# Side-chain swaps in a minibinder against a BMC domain-containing protein

The target is a BMC domain-containing protein from Propionibacteriaceae.

Target sequence: MQALGSIEVVGLVAGIEAADVACKAANVRLVGYELAKGGGYVAIKVMGDVGAVKAAIDAAETAAARLGRVVSTLVIPRPSEQLETLVFSPTTVGPGRDGDQQGS

Starting minibinder sequence: SKAKKILEIMAEMLAGGNEEELEKELKELVKDMDKEEVVREIEEMFNNGEAQKMFGKYSKETLKLFFEILLPKLQ

Computed backbone of the complex, before any changes:
């Protein structure tokens, strides 16, 4: 499975900038986002090769920090089946797990 | 049109405008509108490239994400 990256920021604009920068900085795909209840937090989730995900999250963190607060970042090289459920849960908004069933 | 005004407010947010003030303006703009009609019009503007011209540097996917994140806040 590909690596999972997540960046959680405060503010809508910071979240959008994080997503834009992450996808432009490395060969990753946006797999979803999540709005934290009551806190105004936006979590952006990407997947790709471990190196690409690390680069994307690092660039996104730098860019988002200029616009708002970065709450957390996370890079998981080999996400478990349970973590996949959290990423694609009913509360997660996004394109879903398109292409996850294909072998390389 | 209301769809164009919504996109202009979004563009001002991205350009560094006051997010709280602009979000308040947006909520006032949309509270009496036909939401489904305006969403369709906005999607048309994304498809024909007019929305892209308003935002400049952001990709079409990023702009669609922005609208999708913003939409629940408008309801």
């Amino acid at each position: 499975m590909q690596a999972l990256g997540s960046i959680e920021v405060v503010g809508l604009v910071a979240g959008i900038e994080a997503a834009d920068v992450a996808c432009k900085a490395a060969n990753v795909r946006l797999v979803g986002y999540e709005l934290a209840k009551g806190g105004g937090y936006v979590a952006i989730k990407v997947m790709g090769d471990v190196g690409a995900v690390k680069a994307a999250i690092d660039a996104a963190e730098t860019a988002a920090a200029r616009l708002g607060r970065v709450v957390s970042t996370l890079v998981i090289p080999r996400p478990s089946e349970q973590l996949e459920t959290l990423v694609f849960s009913p509360t997660t908004v996004g394109p879903g797990r398109d292409g996850d069933q294909q072998g390389s | 049109s209301k769809a164009k005004k919504i996109l202009e407010i979004m563009a001002e947010m991205l350009a560094g405008g006051n997010e709280e003030e602009l979000e308040k303006e947006l909520k006032e703009l949309v509270k009496d509108m036909d939401k489904e009609e305006v969403v369709r019009e906005i999607e048309e503007m994304f498809n024909n490239g007019e929305a892209q011209k308003m935002f400049g540097k952001y990709s079409k996917e990023t702009l669609k994400l922005f609208f999708e994140i913003l939409l629940p806040k408008l309801q």

All structures and binding outcomes here were predicted by computer, and none was measured.

## Design 1: E19L/F66N

The starting binder, which served as the first reference, could not be placed reliably on the target, so its E19 (helix 2) and F66 (helix 5) had no known partners. Predicted affinity decreased with these swaps. Trading a charge for a hydrophobe and an aromatic ring for an amide left the placement uncertain, and no contacts explained the loss.

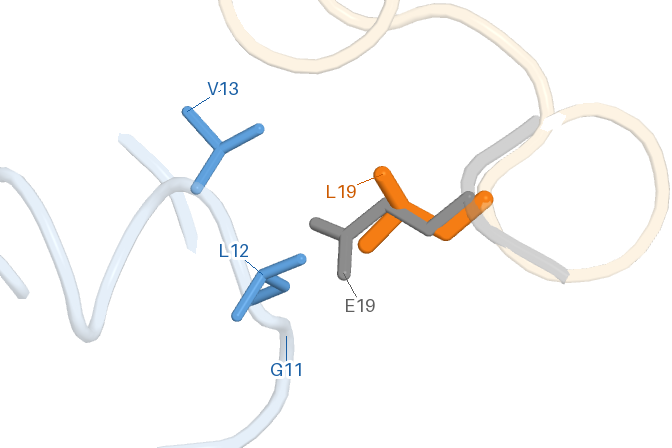
E19L near target G11, L12 and V13, with the old binder laid onto the new pose; the old side chain is gray, the new one orange and the target's residues blue. Only one of the repeated predictions is pictured each time, with dashes for its possible hydrogen bonds; the description keeps to bonds found in a majority of the models.

## Design 2: E19R/L70I

These swaps reversed the charge at binder position 19 and put a β-branched residue into helix 5, both at sites with no established contacts. The result was a predicted loss. Again no dependable pose emerged, so the cause stayed unknown.

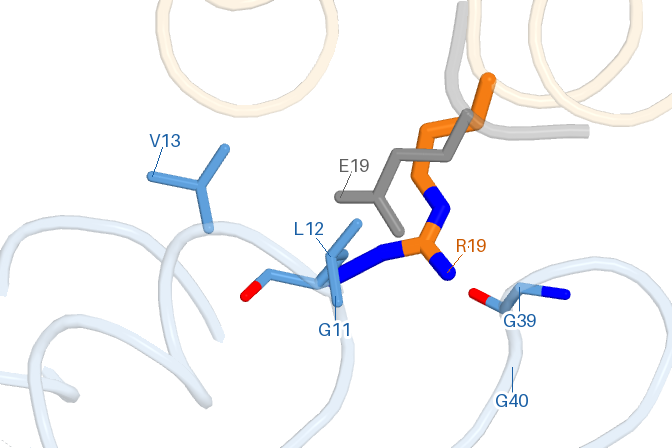
E19R near target G11, L12, V13, G39 and G40, with the old binder laid onto the new pose.

## Design 3: M13I/E19R

The same charge reversal was paired with a swap at M13, in binder helix 1, whose partners were also unknown. Predicted affinity fell, and the binding mode remained unresolved. Every design so far had removed E19, but never alone, so it could not be singled out.

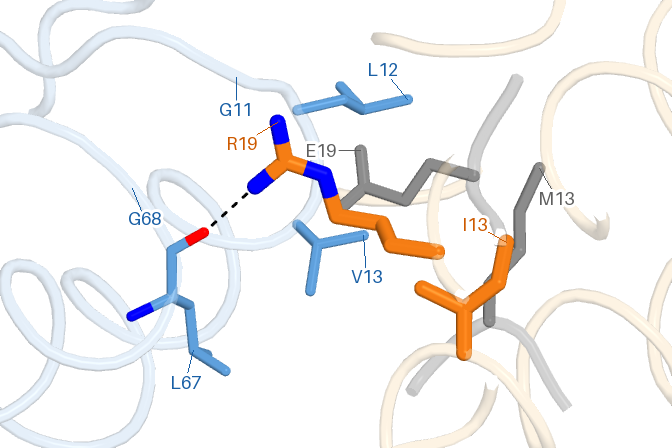
M13I/E19R with target G11, L12, V13, L67 and G68.

## Design 4: S59T

S59, in the binder loop before helix 5, had no assigned contacts, and threonine added a methyl group while keeping the hydroxyl. Predicted affinity was essentially unchanged. T59 only grazed target D20 and K24, probably too lightly to matter, and the starting binder remained the reference.

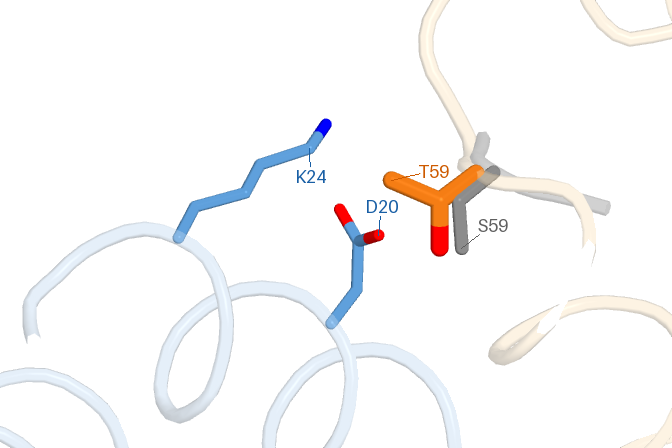
S59T beside target D20 and K24.

## Design 5: Y58F/S59Y

In the same loop, still with no known partners, Y58 gave up its hydroxyl and S59 became a large aromatic residue. Predicted affinity dropped. The binder again found no trustworthy placement, leaving the loss unexplained.

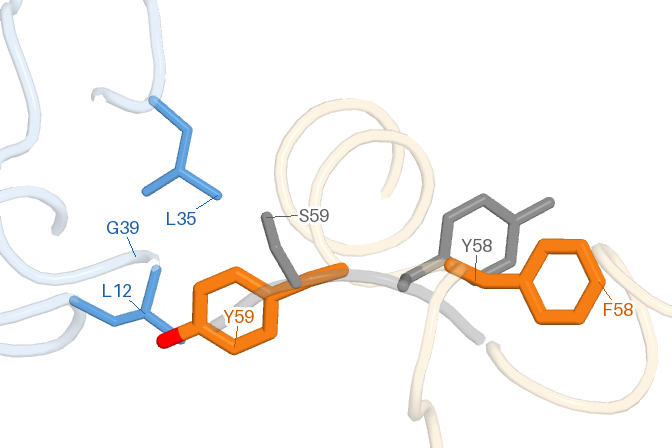
Y58F/S59Y with target L12, L35 and G39, the old binder laid onto the new pose.

## Design 6: F55M/P72H

Binder F55 lay in the loop and P72 near the end of helix 5, neither with established contacts. A large predicted gain followed, along with a defined pose, and this design became the reference.

H72 hydrogen-bonded to target Y33 and lay against Y33 and L35, both on a strand, while M55 made no lasting contact. Histidine offers a flat ring with polar nitrogens, a good match for tyrosine, and removing proline may also have steadied the helix. That made P72H the likelier cause, although an indirect effect of F55M could not be excluded.

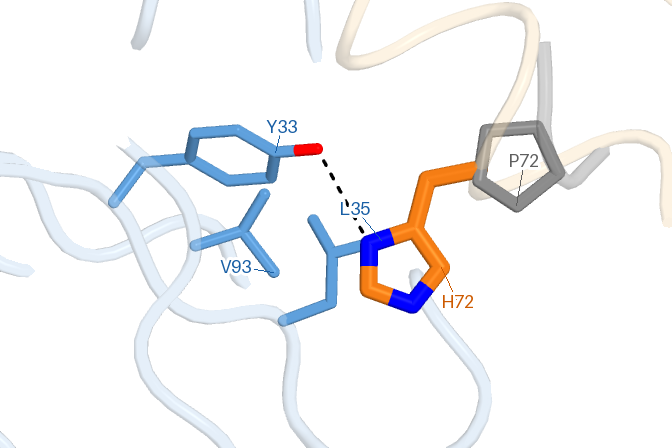
P72H with target Y33, L35 and V93.

## Design 7: E68D/K73I

In binder helix 5, E68 made a backbone hydrogen bond with target Y33, and K73 bonded to the backbone of target G39. Predicted affinity decreased.

D68 still bonded to Y33 and rested against it. I73 exchanged the G39 bond for nonpolar contact with target L12 and L35, and binder I69 also reached L35. Elsewhere, binder E19 lost its bond to the target V13 backbone, and binder Y58 left target I16. The added packing apparently did not repay these losses, and aspartate's poor helix propensity may have contributed.

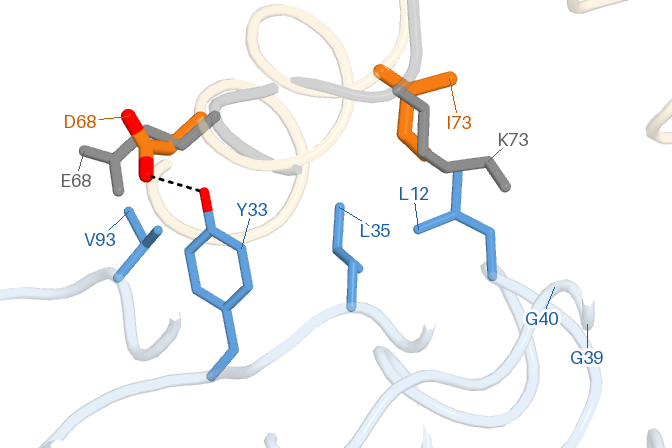
E68D/K73I with target L12, Y33, L35, G39, G40 and V93.

## Design 8: K57A/F66I

Binder K57, in the loop, formed a salt bridge with target E17 and a backbone hydrogen bond with target K24, while F66 covered target L12 and I16. Predicted affinity fell sharply.

A57 kept the backbone bond but not the salt bridge, and I66 reached only I16. Binder L65 and L70 lost their contacts with target I16 and L12, respectively, and H72 lost its bond to target Y33. New packing by binder L14, E68 and I69 did not compensate. Helix 5 seemed to have been unseated, though either swap could have been responsible.

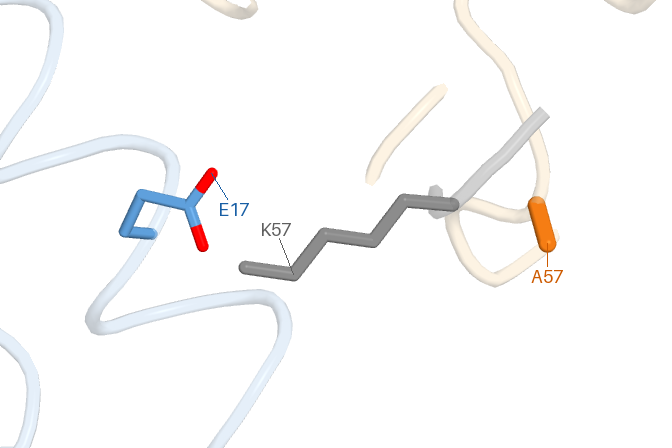
K57A beside target E17.

## Design 9: F66M

Here the F66 ring, which lay over target L12 and I16, was replaced on its own. Predicted affinity held about level, and the reference stayed as it was.

M66 reached both residues, suggesting that this site needed a sufficiently long hydrophobe but not an aromatic one. Binder L14 gained contact with target I16, while E19 lost its bond to the target V13 backbone.

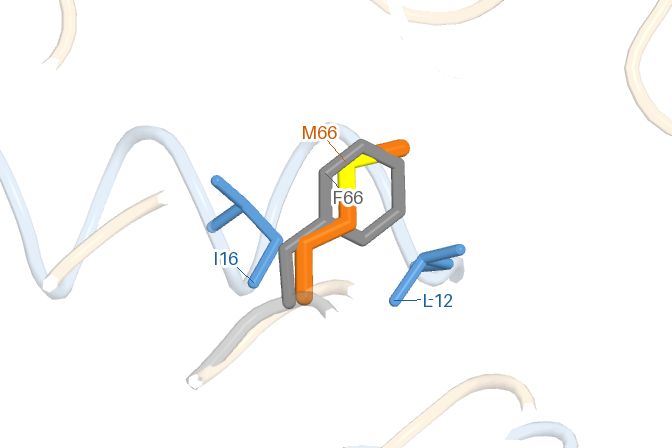
F66M against target L12 and I16.

## Design 10: L14M/L65W

Binder L14, in helix 1, brushed target V13 and I16, whereas L65, in helix 5, nestled among target I16, L30 and Y33. The pair produced a predicted loss.

M14 only skimmed V13. W65 kept L30 and Y33 and added target G32 and P95, but gave up I16. Hydrogen bonds from binder E19 to target V13 and from binder S59 to target D20 also disappeared. Tryptophan may have been too bulky for the leucine's place, though it was not tested alone.

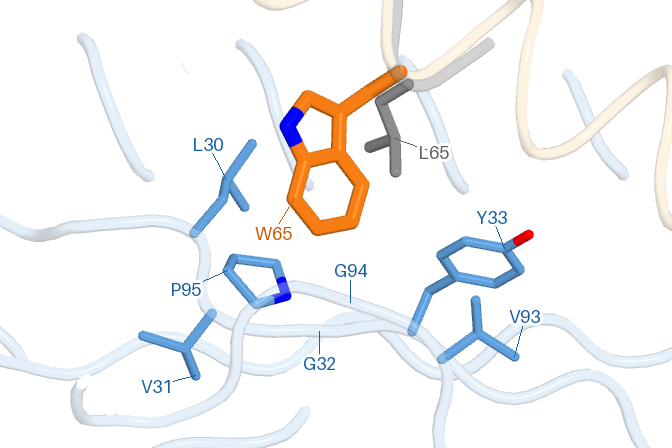
L65W with target L30, V31, G32, Y33, V93, G94 and P95.

## Design 11: I69K/K73M

In binder helix 5, I69 sat against target L12 and Y33, and K73 supplied the hydrogen bond to the target G39 backbone. The predicted loss was large, and the binder could no longer be placed with confidence. Plausibly, K69 forced a charge into a nonpolar contact while M73 could not replace lysine's bond, but without a pose their shares were unknown.

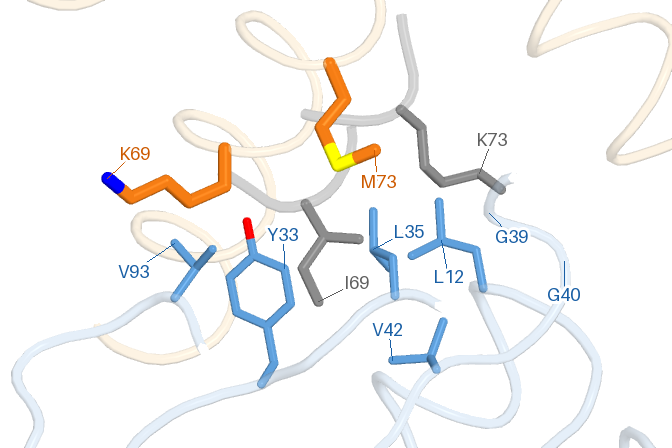
I69K/K73M laid onto the earlier design's pose, with target L12, Y33, L35, G39, G40, V42 and V93.

## Design 12: Y58K/F66Q

Binder Y58 lay along target I16, E17 and D20 and hydrogen-bonded to E17, while F66 covered target L12 and I16. Predicted affinity went down.

K58 touched D20 and formed a salt bridge with E17, but binder K57 lost its own, so the bridge had merely moved. Q66 still met L12 and I16, now with a polar amide, and binder K73 gained packing against target G39. Losing the tyrosine's broad surface, placing an amide against hydrophobes, or both could account for the result.

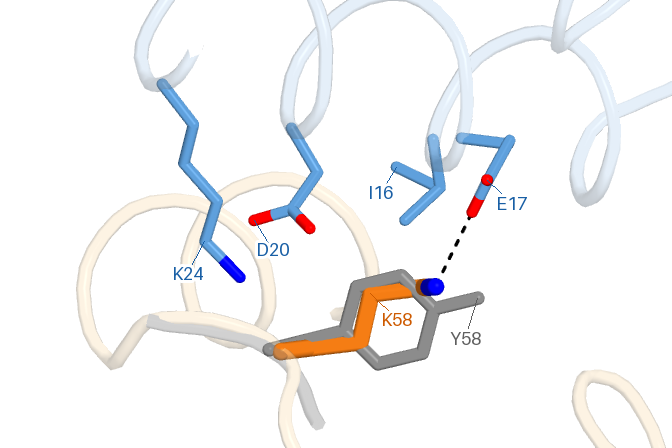
Y58K with target I16, E17, D20 and K24.

## Design 13: T62I/F66M

T62, in binder helix 5, touched and hydrogen-bonded to target D20, and F66 rested on target L12 and I16. Predicted affinity increased, making this design the new reference.

I62 gave up the hydrogen bond but contacted target A19 as well as D20, and M66 preserved the phenylalanine's contacts. The binder's E19 bond to target V13 and S59 bond to target D20 were lost. Because F66M alone had been neutral in design 9, the gain most likely came from T62I. Covering the A19 methyl group with a hydrophobe seemed worth more than a polar bond that water could also supply.

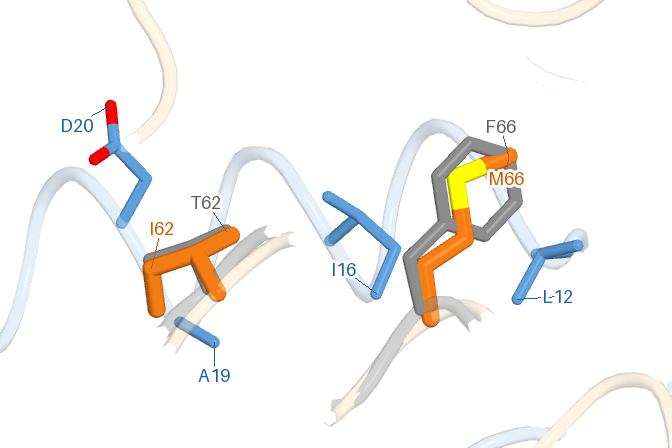
T62I/F66M with target L12, I16, A19 and D20.

## Design 14: E19N

In the new reference, binder E19 hydrogen-bonded to the backbone of target L12 and leaned on target V13. This single swap lowered predicted affinity. N19 lost the bond and barely reached V13, suggesting that glutamate's length, its charge or both mattered at the start of this target helix, where free backbone NH groups can welcome a carboxylate.

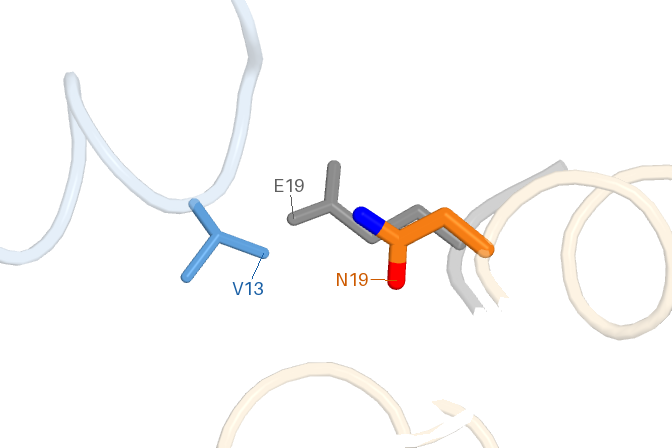
E19N near target V13, with the old binder laid onto the new pose.

## Design 15: E23Q/K73G

Binder E23, in helix 2, had only glancing contact with target L12, while K73 lay against target L35 and bonded to the G39 backbone. The outcome was a predicted loss.

Q23 was as peripheral as the glutamate, but G73 lost the bond and most of the L35 contact. K73G was thus the likelier cause, in line with the other losing designs that replaced this lysine, although each carried a second swap.

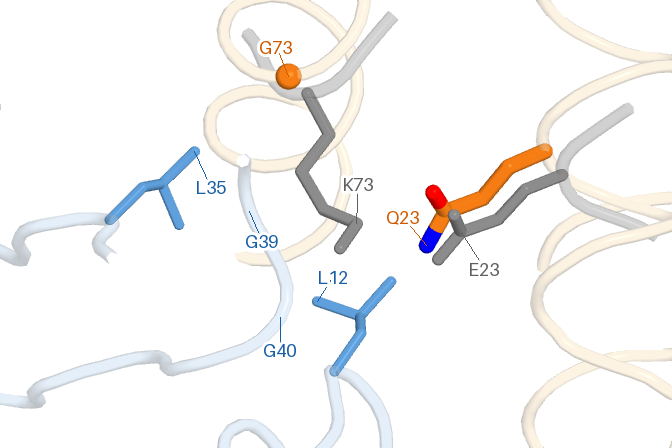
E23Q/K73G with target L12, L35, G39 and G40.

## Design 16: M66A/L70F

Binder M66 spanned target L12 and I16, and L70, a turn further along helix 5, also pressed against L12. Predicted affinity declined.

A66 retained only I16, and F70, despite its size, scarcely met L12. Binder L14 and I69 picked up target V13 and V42, respectively, without making up the difference. Uncovering L12 from both positions was the probable cost.

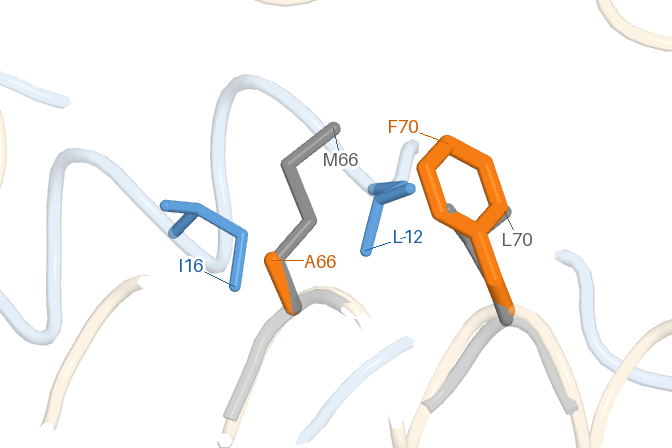
M66A/L70F with target L12 and I16.

## Design 17: G56P

G56, in the binder loop just before K57 and Y58, had no persistent contact with the target. The swap brought a predicted gain and was carried into the reference.

P56 made no steady contact either, so contacts did not explain the gain. Proline restricts the backbone far more than glycine does, and it may have held the loop in a shape that presented K57 and Y58 to target E17.

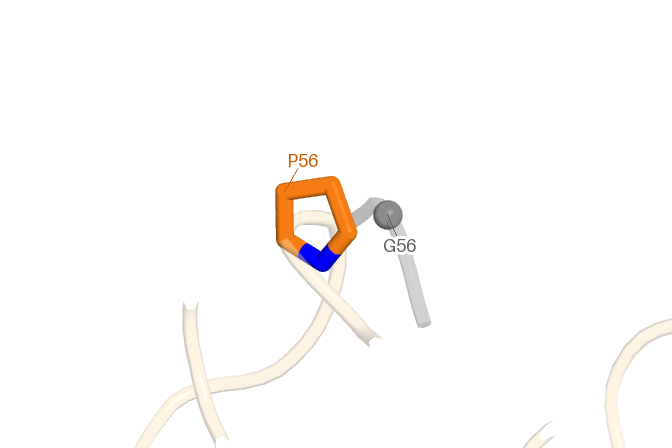
G56P, with no target residue close enough to be drawn.

## Design 18: I62A/E68P

In binder helix 5, I62 lay against target A19 and D20, and E68 made its backbone hydrogen bond with target Y33. Predicted affinity decreased.

A62 touched the same residues with a smaller side chain, while P68 lost the bond and only brushed Y33. Binder S59 gained hydrogen bonding to target D20, but the binder's E19 bond to L12, K57 salt bridge to E17 and E61 contact with L30 all disappeared. A proline distorting the main binding helix, thinner packing at position 62, or both could have caused this.

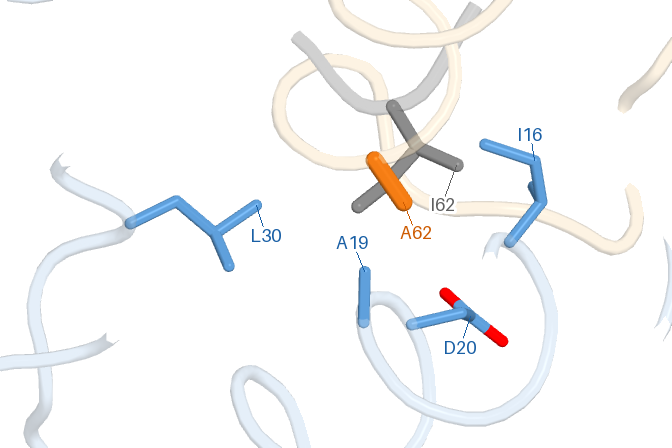
I62A with target I16, A19, D20 and L30.

## What this target wants from a binder

Design 17 was the best overall. It carried F55M/G56P/T62I/F66M/P72H, with a confidently modelled interface and a large predicted gain over the starting binder.

Final sequence: SKAKKILEIMAEMLAGGNEEELEKELKELVKDMDKEEVVREIEEMFNNGEAQKMMPKYSKEILKLMFEILLHKLQ

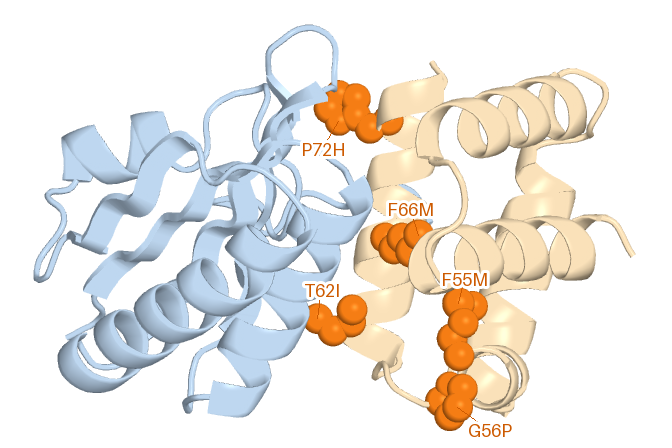
The whole final complex, with the target pale blue, the binder pale orange and the side chains that differ from the start as orange spheres.

The predictions favored a binder helix with a hydrophobic face laid across target L12, I16, A19, L30 and Y33. That meant isoleucine at binder position 62, leucine at 65 and 70, isoleucine at 69, and methionine or phenylalanine at 66. Binder L14 and E61 added contact with target I16 and L30, respectively.

Around this core, they favored well-placed polar groups. Binder H72 engaged target Y33 and L35, E68 made a backbone bond with Y33, and K73 and E19 bonded to the target backbone at G39 and L12, respectively. In the binder loop, K57 and Y58 paired with target E17, and proline was preferred to glycine at position 56.

The predictions argued against shortening E19 to asparagine. Less certainly, since these swaps came in pairs, they argued against removing K57, Y58 or K73, placing a charge at 69, using short or polar residues at 66, putting large rings at 65 or 70, and introducing proline at 68. Several designs made new contacts and still showed a predicted loss, so keeping the target's hydrophobic patch covered and the surrounding polar anchors intact appeared to matter more than adding contacts.